# Nanobody swaps at a pyrophosphokinase surface

The target is 2-amino-4-hydroxy-6-hydroxymethyldihydropteridine pyrophosphokinase from the Bacteroidota/Chlorobiota group.

Target sequence: MRVFLGFGSNKGNRLSYLNRACKLIDECDEIEILKCSSVYETEPWGFSNQNMFLNAIAEAETSLEPGVLLKKLKSIEKALERSANVKWAEREIDIDLLFYGDQIIESEGLSIPHKQIENRNFVLIPLVELEPEFMHPVIKRTVHELLKISPDKLKVHKTEHKLY

Starting nanobody, numbered sequentially along the chain: AVQLQASGGGFVQPGGSLRLSCAASGFEVFFRSMGWFRQAPGKEREFVSYIVRYEGETYYADSVKGRFTISRDNSKNTVYLQMNSLRAEDTATYYCAKGKKKSTGPPRIEVDYWGQGTQVTVSS

Predicted complex (target, then binder):
Amino acid sequence: MRVFLGFGSNKGNRLSYLNRACKLIDECDEIEILKCSSVYETEPWGFSNQNMFLNAIAEAETSLEPGVLLKKLKSIEKALERSANVKWAEREIDIDLLFYGDQIIESEGLSIPHKQIENRNFVLIPLVELEPEFMHPVIKRTVHELLKISPDKLKVHKTEHKLY
Amino acid sequence: AVQLQASGGGFVQPGGSLRLSCAASGFEVFFRSMGWFRQAPGKEREFVSYIVRYEGETYYADSVKGRFTISRDNSKNTVYLQMNSLRAEDTATYYCAKGKKKSTGPPRIEVDYWGQGTQVTVSS
Repeated sequence: MRVFLGFGSNKGNRLSYLNRACKLIDECDEIEILKCSSVYETEPWGFSNQNMFLNAIAEAETSLEPGVLLKKLKSIEKALERSANVKWAEREIDIDLLFYGDQIIESEGLSIPHKQIENRNFVLIPLVELEPEFMHPVIKRTVHELLKISPDKLKVHKTEHKLY
Repeated sequence: AVQLQASGGGFVQPGGSLRLSCAASGFEVFFRSMGWFRQAPGKEREFVSYIVRYEGETYYADSVKGRFTISRDNSKNTVYLQMNSLRAEDTATYYCAKGKKKSTGPPRIEVDYWGQGTQVTVSS
């Protein structure tokens, strides 16, 4: 099944967290990373915080069921948090399951597609980089079309790095 | 779909140099070990060089050590083989290869996909 995974970090060595997450995911037998977006730097969402986020998206293929996949991704998040402290680096990595093929799943602890994708340029811009014609299964618009009508005003800057 | 497009072959005199390129699509070269193999007419395909996924440790057949260099450009999704001090015995079709996900280098180089190859001919 084709999936899209979102990565975010705003503390510590942010790029190292993204790269290590990507490597640990690819090392799973049941998950194959197909494409990685560029790394984008974005303003923090919500409260006025001075830490900028790094965000990226991986396109992958998996044989894992959505609930099992989510549990695997969350275990990788926790493993990275435990191994992170070389000095005062505390975290942090967020790994999100954005899409699972064209499936629509609403259950306790699992919401696919991930909510708010159409309102977040830090998700839409990397998605358009990877697969501009990918169809949102609920909204019935491509991610390219969603980006064109996005209400999000937050700045998203493409960095020189890729998710590796 | 996985594609490996090898190019840069040709005719060269002994002592000359060539640079082969292998442009990959359908996957990112960073995540897989990549290699070059060669096959002369009537002979078995033989290992030439390999670059391991992630950190990119390199390996070479004894017959090419010090003359050939494998490298990788992740931004272009391309693997290269720089061939210097070429000899008549280097004449062969050179194939770019994508290693299986768990292939971590010699001695167990397991190939997942073969490119179509590019001819290298070393003759005076």

All structures and effects on binding described here are computed predictions, not laboratory measurements.

## CDR3 and CDR2 near the target helix

What does K102D/I109L do to the binder's recognition of the target?

Predicted recognition is essentially unchanged, so the starting design remains the incumbent, the best design so far. Reversing the charge at CDR3 position 102 removes a salt bridge to target D29, while position 109 has no lasting contact before or after. That bridge seems dispensable.

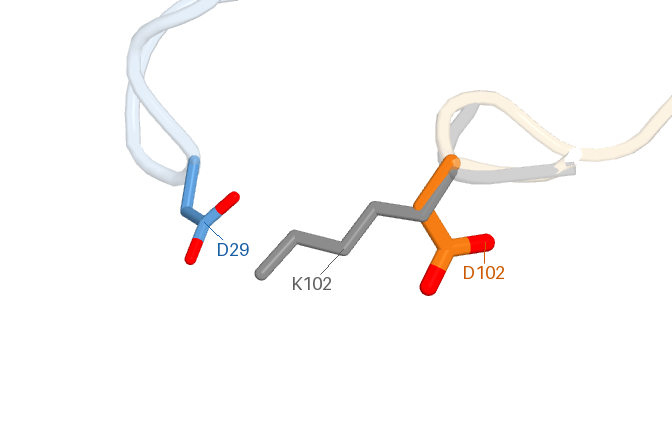
K102D beside target D29, with the old side chain in gray, the new one in orange and target residues in blue. In every panel, a dashed line is a polar contact in that particular model; only those that persist from model to model count as bonds in the text.

How does Y54Q affect the favourability of binding?

Predicted favourability goes down, and the swap is dropped. In CDR2, Y54 rests against K23 and E27 of a target helix and hydrogen-bonds to its D26. The mutant cannot be placed reliably, but glutamine plausibly offers less packing surface than the ring.

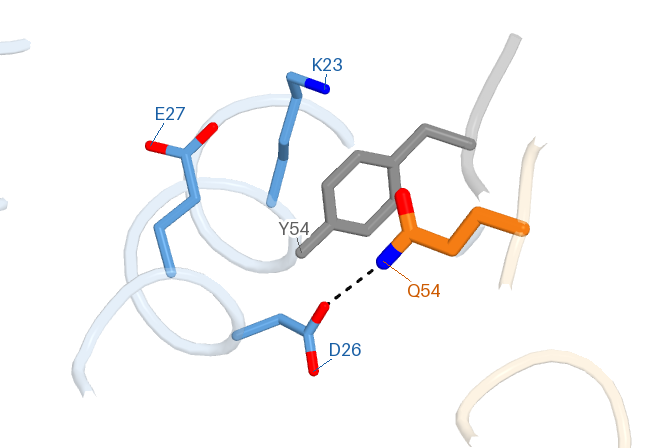
Y54Q with target K23, D26 and E27.

Would a colleague be justified in saying that Y54F changes how well the incumbent binds?

Yes, predicted binding is poorer, so tyrosine stays. Phenylalanine keeps the ring but lacks the hydroxyl that can bond to target D26. No dependable pose emerges, though the result suggests that a ring alone is insufficient here.

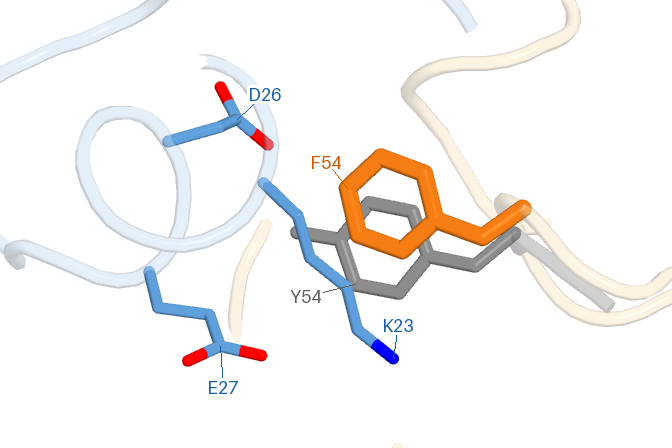
Y54F with target K23, D26 and E27.

## CDR1 and CDR2 across the strands and helix

Is G26Y/P107D a better binder, a worse one or an equivalent?

It is predicted to be better and becomes the incumbent. In CDR1, G26 only grazes target L34, whereas tyrosine packs against that strand residue and hydrogen-bonds to target E61. CDR3 position 107 makes no persistent contact either way, and binder Y54 loses its packing against target E27. The new tyrosine is the likelier contributor, but neither swap is tested alone.

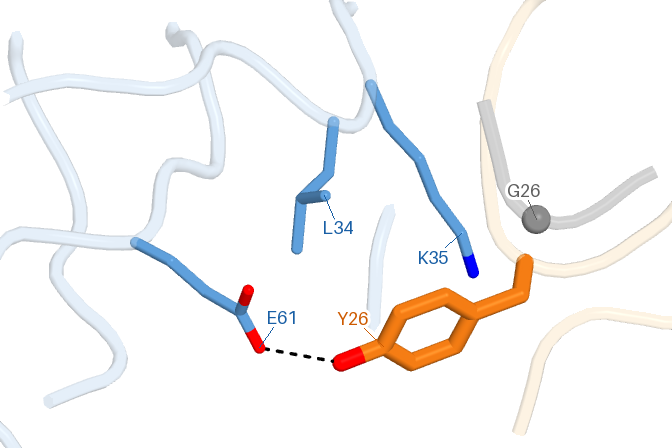
G26Y with target L34, K35 and E61.

Will R32N let the binder engage the target more strongly?

No, modelled engagement is far weaker, and the incumbent stands. In the starting complex, CDR1's R32 forms salt bridges with target D26 and E32. The mutant has no trustworthy pose; short, neutral asparagine probably lacks both the reach and the charge for this acidic patch.

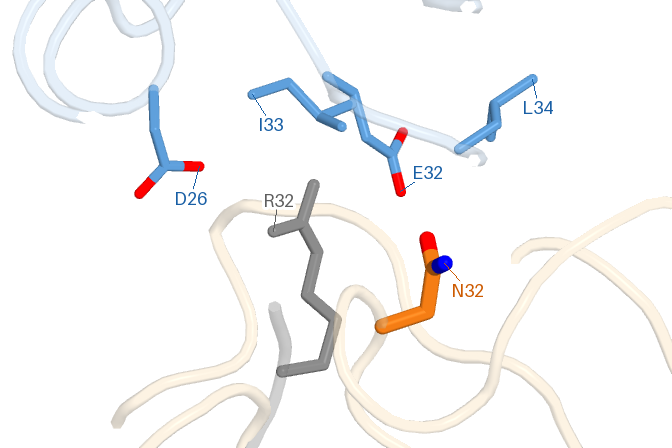
R32N with target D26, E32, I33 and L34.

Does Y54R bind more tightly than the incumbent?

Yes, it is predicted to bind more tightly and is carried forward. Arginine preserves the packing against target K23 and replaces the hydrogen bond to target D26 with a salt bridge, which may explain the gain. Meanwhile, binder R32 gives up its own bridge to that aspartate, and framework N74 stops packing against target Y164.

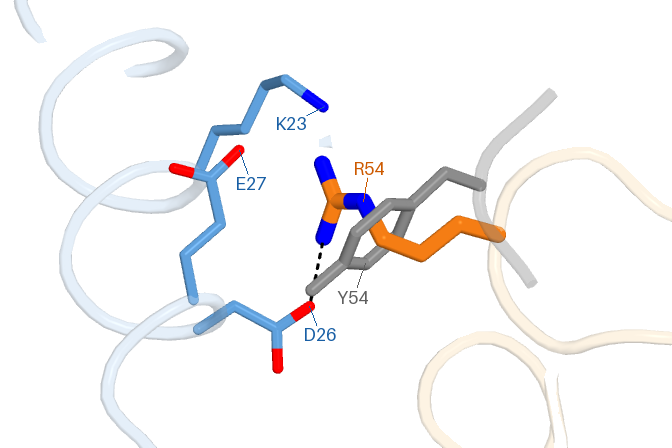
Y54R with target K23, D26 and E27.

What effect does F31K have on recognition?

Predicted recognition suffers greatly, and the swap is discarded. CDR1's F31 nestles among target C22, I33, C36 and Y164, a largely hydrophobic patch where helix meets strand. The mutant's position is uncertain, but burying a lysine charge there would presumably be costly.

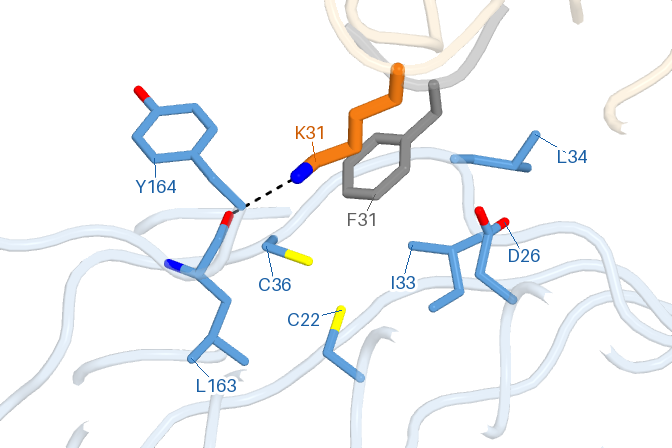
F31K with target C22, D26, I33, L34, C36, L163 and Y164.

How does the favourability of binding respond to F27L/R53Y?

It falls steeply in the prediction, leaving the incumbent in place. Leucine at CDR1 position 27 lies against target L34, as phenylalanine does. In CDR2, however, R53's salt bridge to target D26 gives way to a glancing tyrosine contact. The lost charge is the more visible explanation, although the smaller side chain at 27 could also matter.

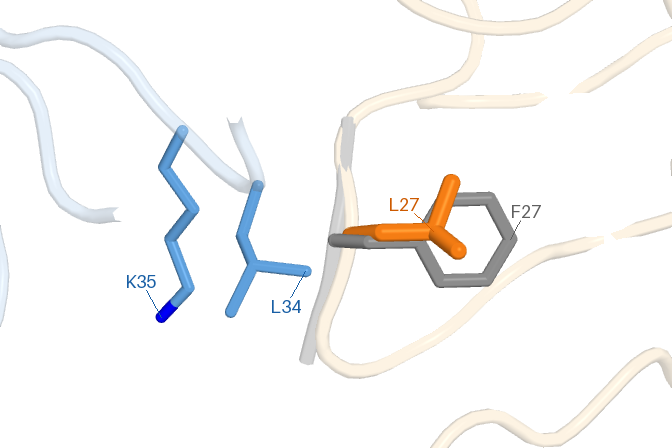
F27L with target L34 and K35.

A colleague asks whether R32F/R53Q binds better or more poorly than the incumbent. Which is it?

It is expected to bind far more poorly and is set aside. Binder R32 packs and pairs with target E32 and hydrogen-bonds to the backbone of target I33, while binder R53 pairs with target D26. The mutant finds no reliable placement. Removing both positive charges probably leaves those acids poorly matched, though the cost cannot be divided between the swaps.

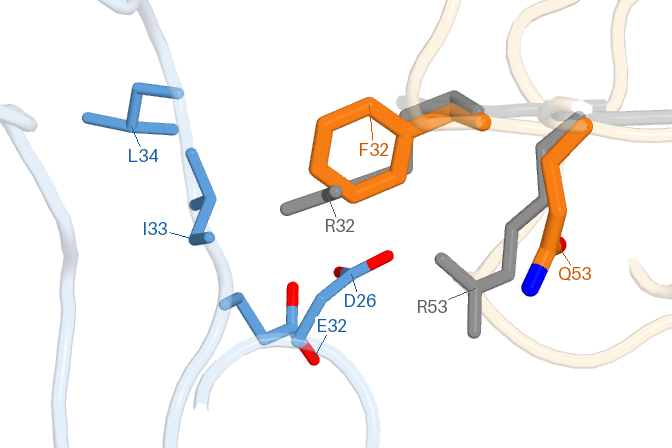
R32F/R53Q laid onto the earlier design's pose, with target D26, E32, I33 and L34.

How does E28V rate: better, worse or equivalent?

It rates as a worse binder in the model and is not kept. CDR1's E28 bonds backbone to backbone with target L34 and packs against target K35. It also hydrogen-bonds to the target's C36 backbone and Y164, and forms a salt bridge with its K162.

Valine offers only packing, against target I33 and Y164. Binder Y26 and F27 also lose their hold on the target strands, suggesting that position 28 anchors the loop. New contacts from binder R54 to target E27 and binder N74 to target Y164 apparently fail to compensate.

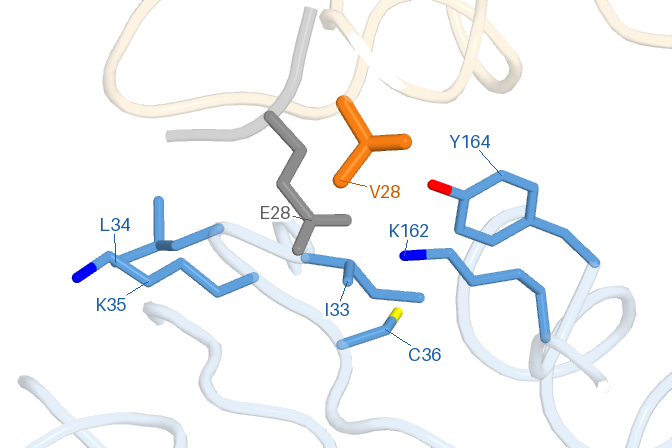
E28V with target I33, L34, K35, C36, K162 and Y164.

## The basic residues of CDR3

Will R108T make the binder engage more strongly?

No, predicted engagement is about as strong, and the incumbent is retained. Neither arginine nor threonine keeps in contact with the target, so this charge probably contributes little.

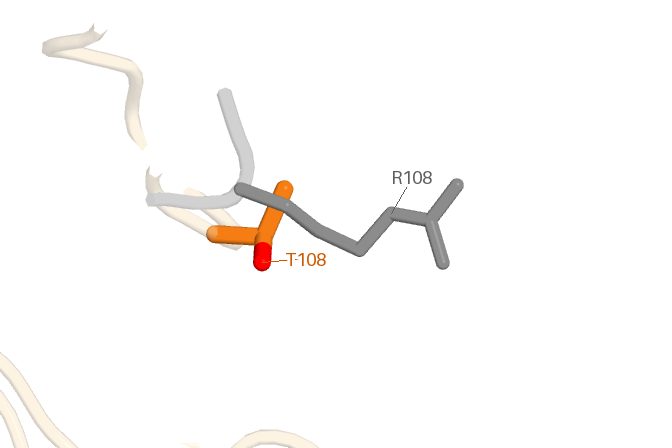
R108T, with no target residue close enough to draw.

Does K101R hold the target more tightly than the incumbent does?

No, the computed hold is about as tight, and lysine stays. Binder K101 hydrogen-bonds to the backbone of target D26, C28 and I31. Arginine loses the I31 bond but adds a salt bridge to target D26 and packing against target E32. The exchange looks even, suggesting that either long, positive side chain fits.

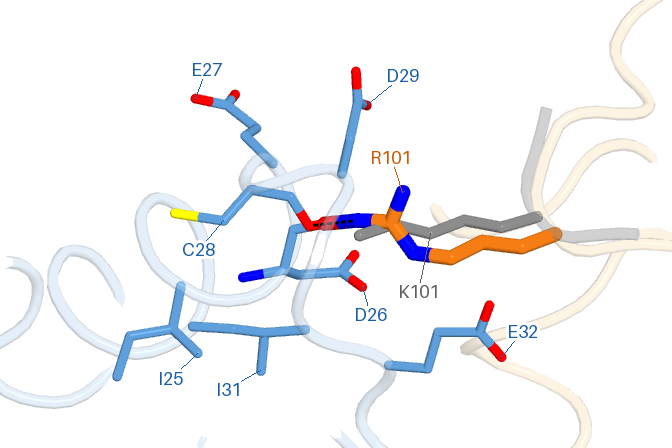
K101R with target I25, D26, E27, C28, D29, I31 and E32.

## CDR1 beside the target's strand and C-terminus

How does E28Q change recognition of the target?

Predicted recognition improves, making this mutant the incumbent. Glutamine keeps the hydrogen bonds to the backbone of target L34 and C36 and the packing against target K35. It loses the salt bridge to target K162 and packs against target Y164 instead of hydrogen-bonding to it. Binder F31 also gains contact with target K35. Unlike a carboxylate, an amide can donate a hydrogen bond as well as accept one, which may suit the exposed strand backbone better.

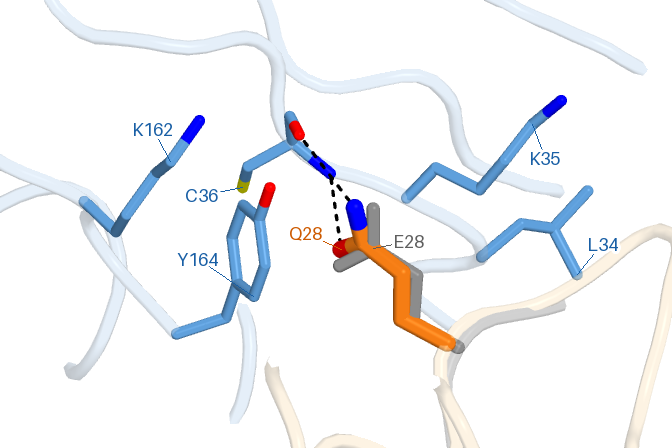
E28Q with target L34, K35, C36, K162 and Y164.

What happens to the favourability of binding with Q28M/F30I?

Computed favourability declines, so neither swap is kept. Methionine retains the backbone bond to target L34 and packing against target K35, but loses the contacts with target C36 and Y164. Isoleucine at 30 leans on target Y164, as phenylalanine does. Elsewhere, binder F31 trades target C22 for L34, binder R54 leaves target K23, and binder R32 gains packing against target E32. The missing amide is a plausible cause, but F30I may share responsibility.

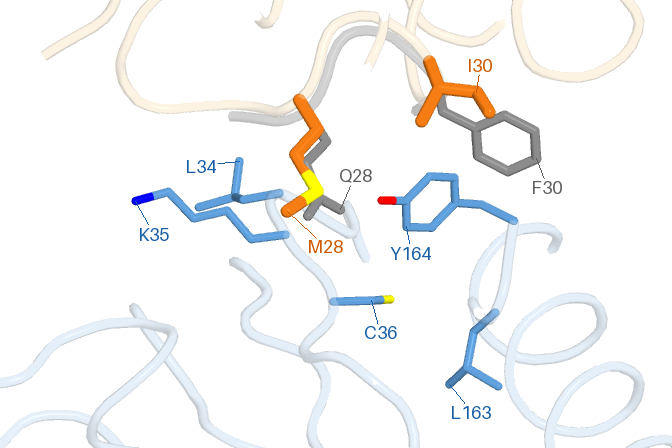
Q28M/F30I with target L34, K35, C36, L163 and Y164.

## Around the acidic patch

Suppose a colleague expects R54Y/I109L to bind differently from the incumbent. Does it?

Yes, it is predicted to bind more strongly and becomes the incumbent. Tyrosine still packs against target K23 and meets target D26 with a hydrogen bond in place of the salt bridge. Binder R32 regains its bridge to that aspartate and its packing against target E32, while binder Y26 gains packing against target E61. Position 109 still has no lasting contact.

Since Y54R is favoured earlier, tyrosine is not simply superior. The preference may depend on Q28 now being present, or I109L may act indirectly; the contacts do not settle it.

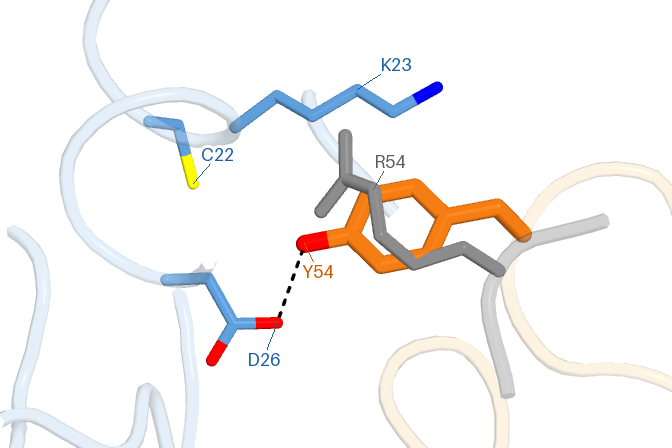
R54Y with target C22, K23 and D26.

Is R32F/K101Q better than the incumbent, worse or equivalent?

It is a far worse binder by prediction and is dropped. Phenylalanine packs against target E32 and L34 but forfeits arginine's salt bridges and its bond to the target I33 backbone. Glutamine reaches that backbone and target E32, abandoning lysine's bonds to target D26, C28 and I31.

Although binder K102 picks up the target D26 backbone, binder F31, Y54 and E55 all lose helix contacts. Neutral side chains seem poor substitutes for positive ones over this patch.

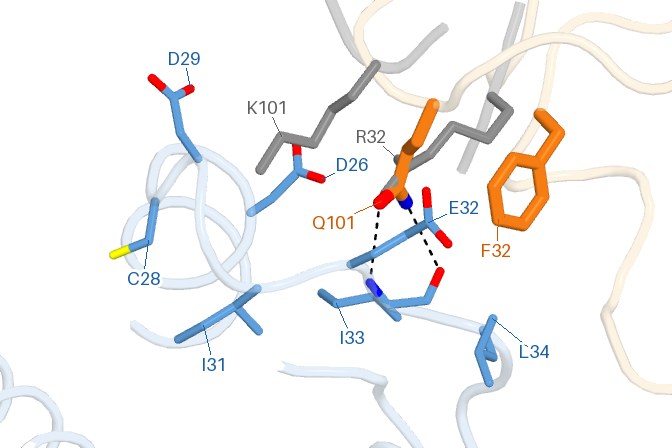
R32F/K101Q with target D26, C28, D29, I31, E32, I33 and L34.

Will R32Y/K98G strengthen engagement of the target?

No, predicted engagement weakens, and the incumbent stands. Tyrosine hydrogen-bonds to target E32 and packs against it and target L34, but the salt bridges from binder R32 disappear, as does the one from CDR3's K98 to target E32. Binder K101 loses target D26, and binder Y26 stops packing against target E61. Binder K100 steps in at target D26, E32 and I33, perhaps cushioning the loss of charge.

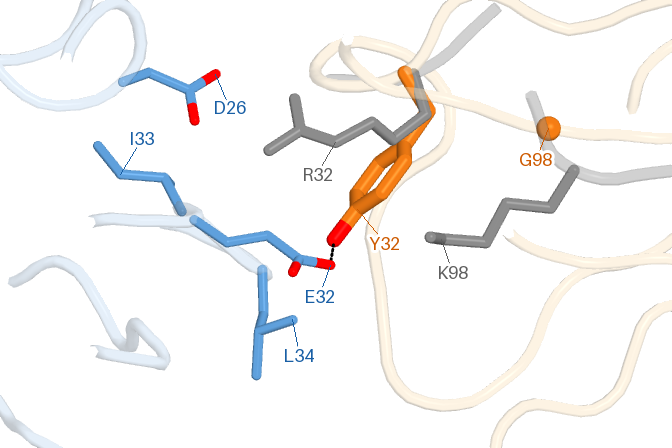
R32Y/K98G with target D26, E32, I33 and L34.

Does Q28I/Y54S bind more tightly than the incumbent?

No, it is modelled as binding far less tightly and is not adopted. Isoleucine packs against target I33, L34, K35 and Y164 but makes none of glutamine's hydrogen bonds. As with valine at 28, binder Y26 loses target L34 and E61. Serine, probably too short, loses tyrosine's contacts with target K23 and D26, although binder F31 now touches that aspartate. Disruption at both strand and helix may explain the large drop.

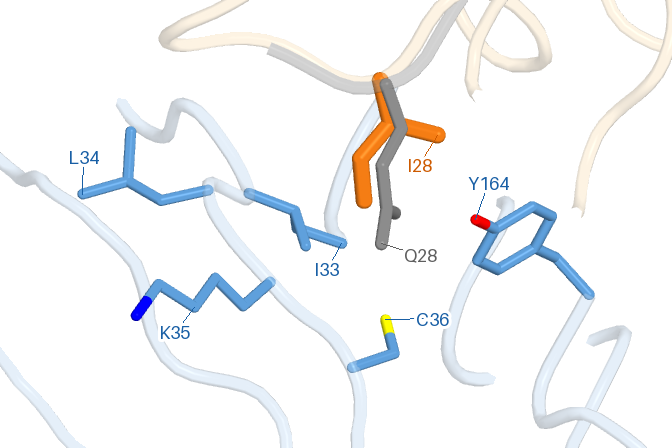
Q28I, with the old binder laid onto the new pose beside target I33, L34, K35, C36 and Y164.

## The whole interface

The best design overall carries G26Y/E28Q/P107D/I109L, with position 54 back at tyrosine. It is predicted to bind far better than the start, and its interface is modelled with confidence.

Final sequence: AVQLQASGGGFVQPGGSLRLSCAASYFQVFFRSMGWFRQAPGKEREFVSYIVRYEGETYYADSVKGRFTISRDNSKNTVYLQMNSLRAEDTATYYCAKGKKKSTGPDRLEVDYWGQGTQVTVSS

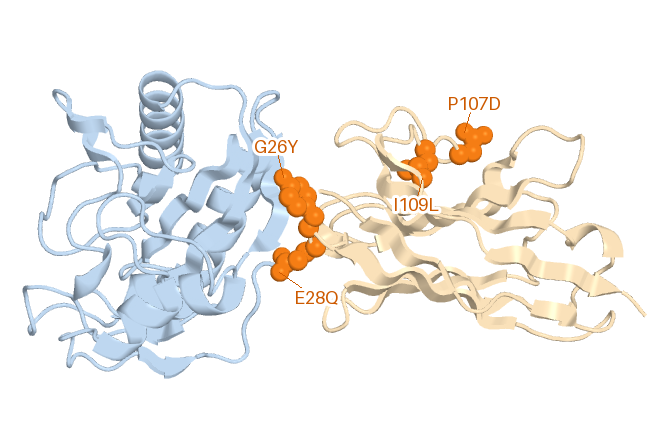
The final complex, with the target in pale blue, the binder in pale orange and side chains that differ from the start as orange spheres.

Along the target's strands, the predictions favour a CDR1 that combines packing with hydrogen bonds. That means tyrosine at 26 against target L34 and E61, glutamine at 28 to bond with the strand backbone, and phenylalanine at 31 in the hydrophobic patch. Binder F27 and F30 add packing alongside.

Around target D26 and E32, they favour positive charge: arginine at binder positions 32 and 53, lysine at 98, and lysine or arginine at 101. The evidence for 53 and 98 comes only from paired swaps. Position 54 does best with a large side chain that both packs against target K23 and makes a polar bond to target D26, as tyrosine and arginine do.

The predictions argue against a hydrophobic replacement at binder position 28, lysine at 31, neutral replacements for the basic residues over the acidic patch, and glutamine, phenylalanine or serine at 54. The positive charges at binder positions 102 and 108 appear to matter little.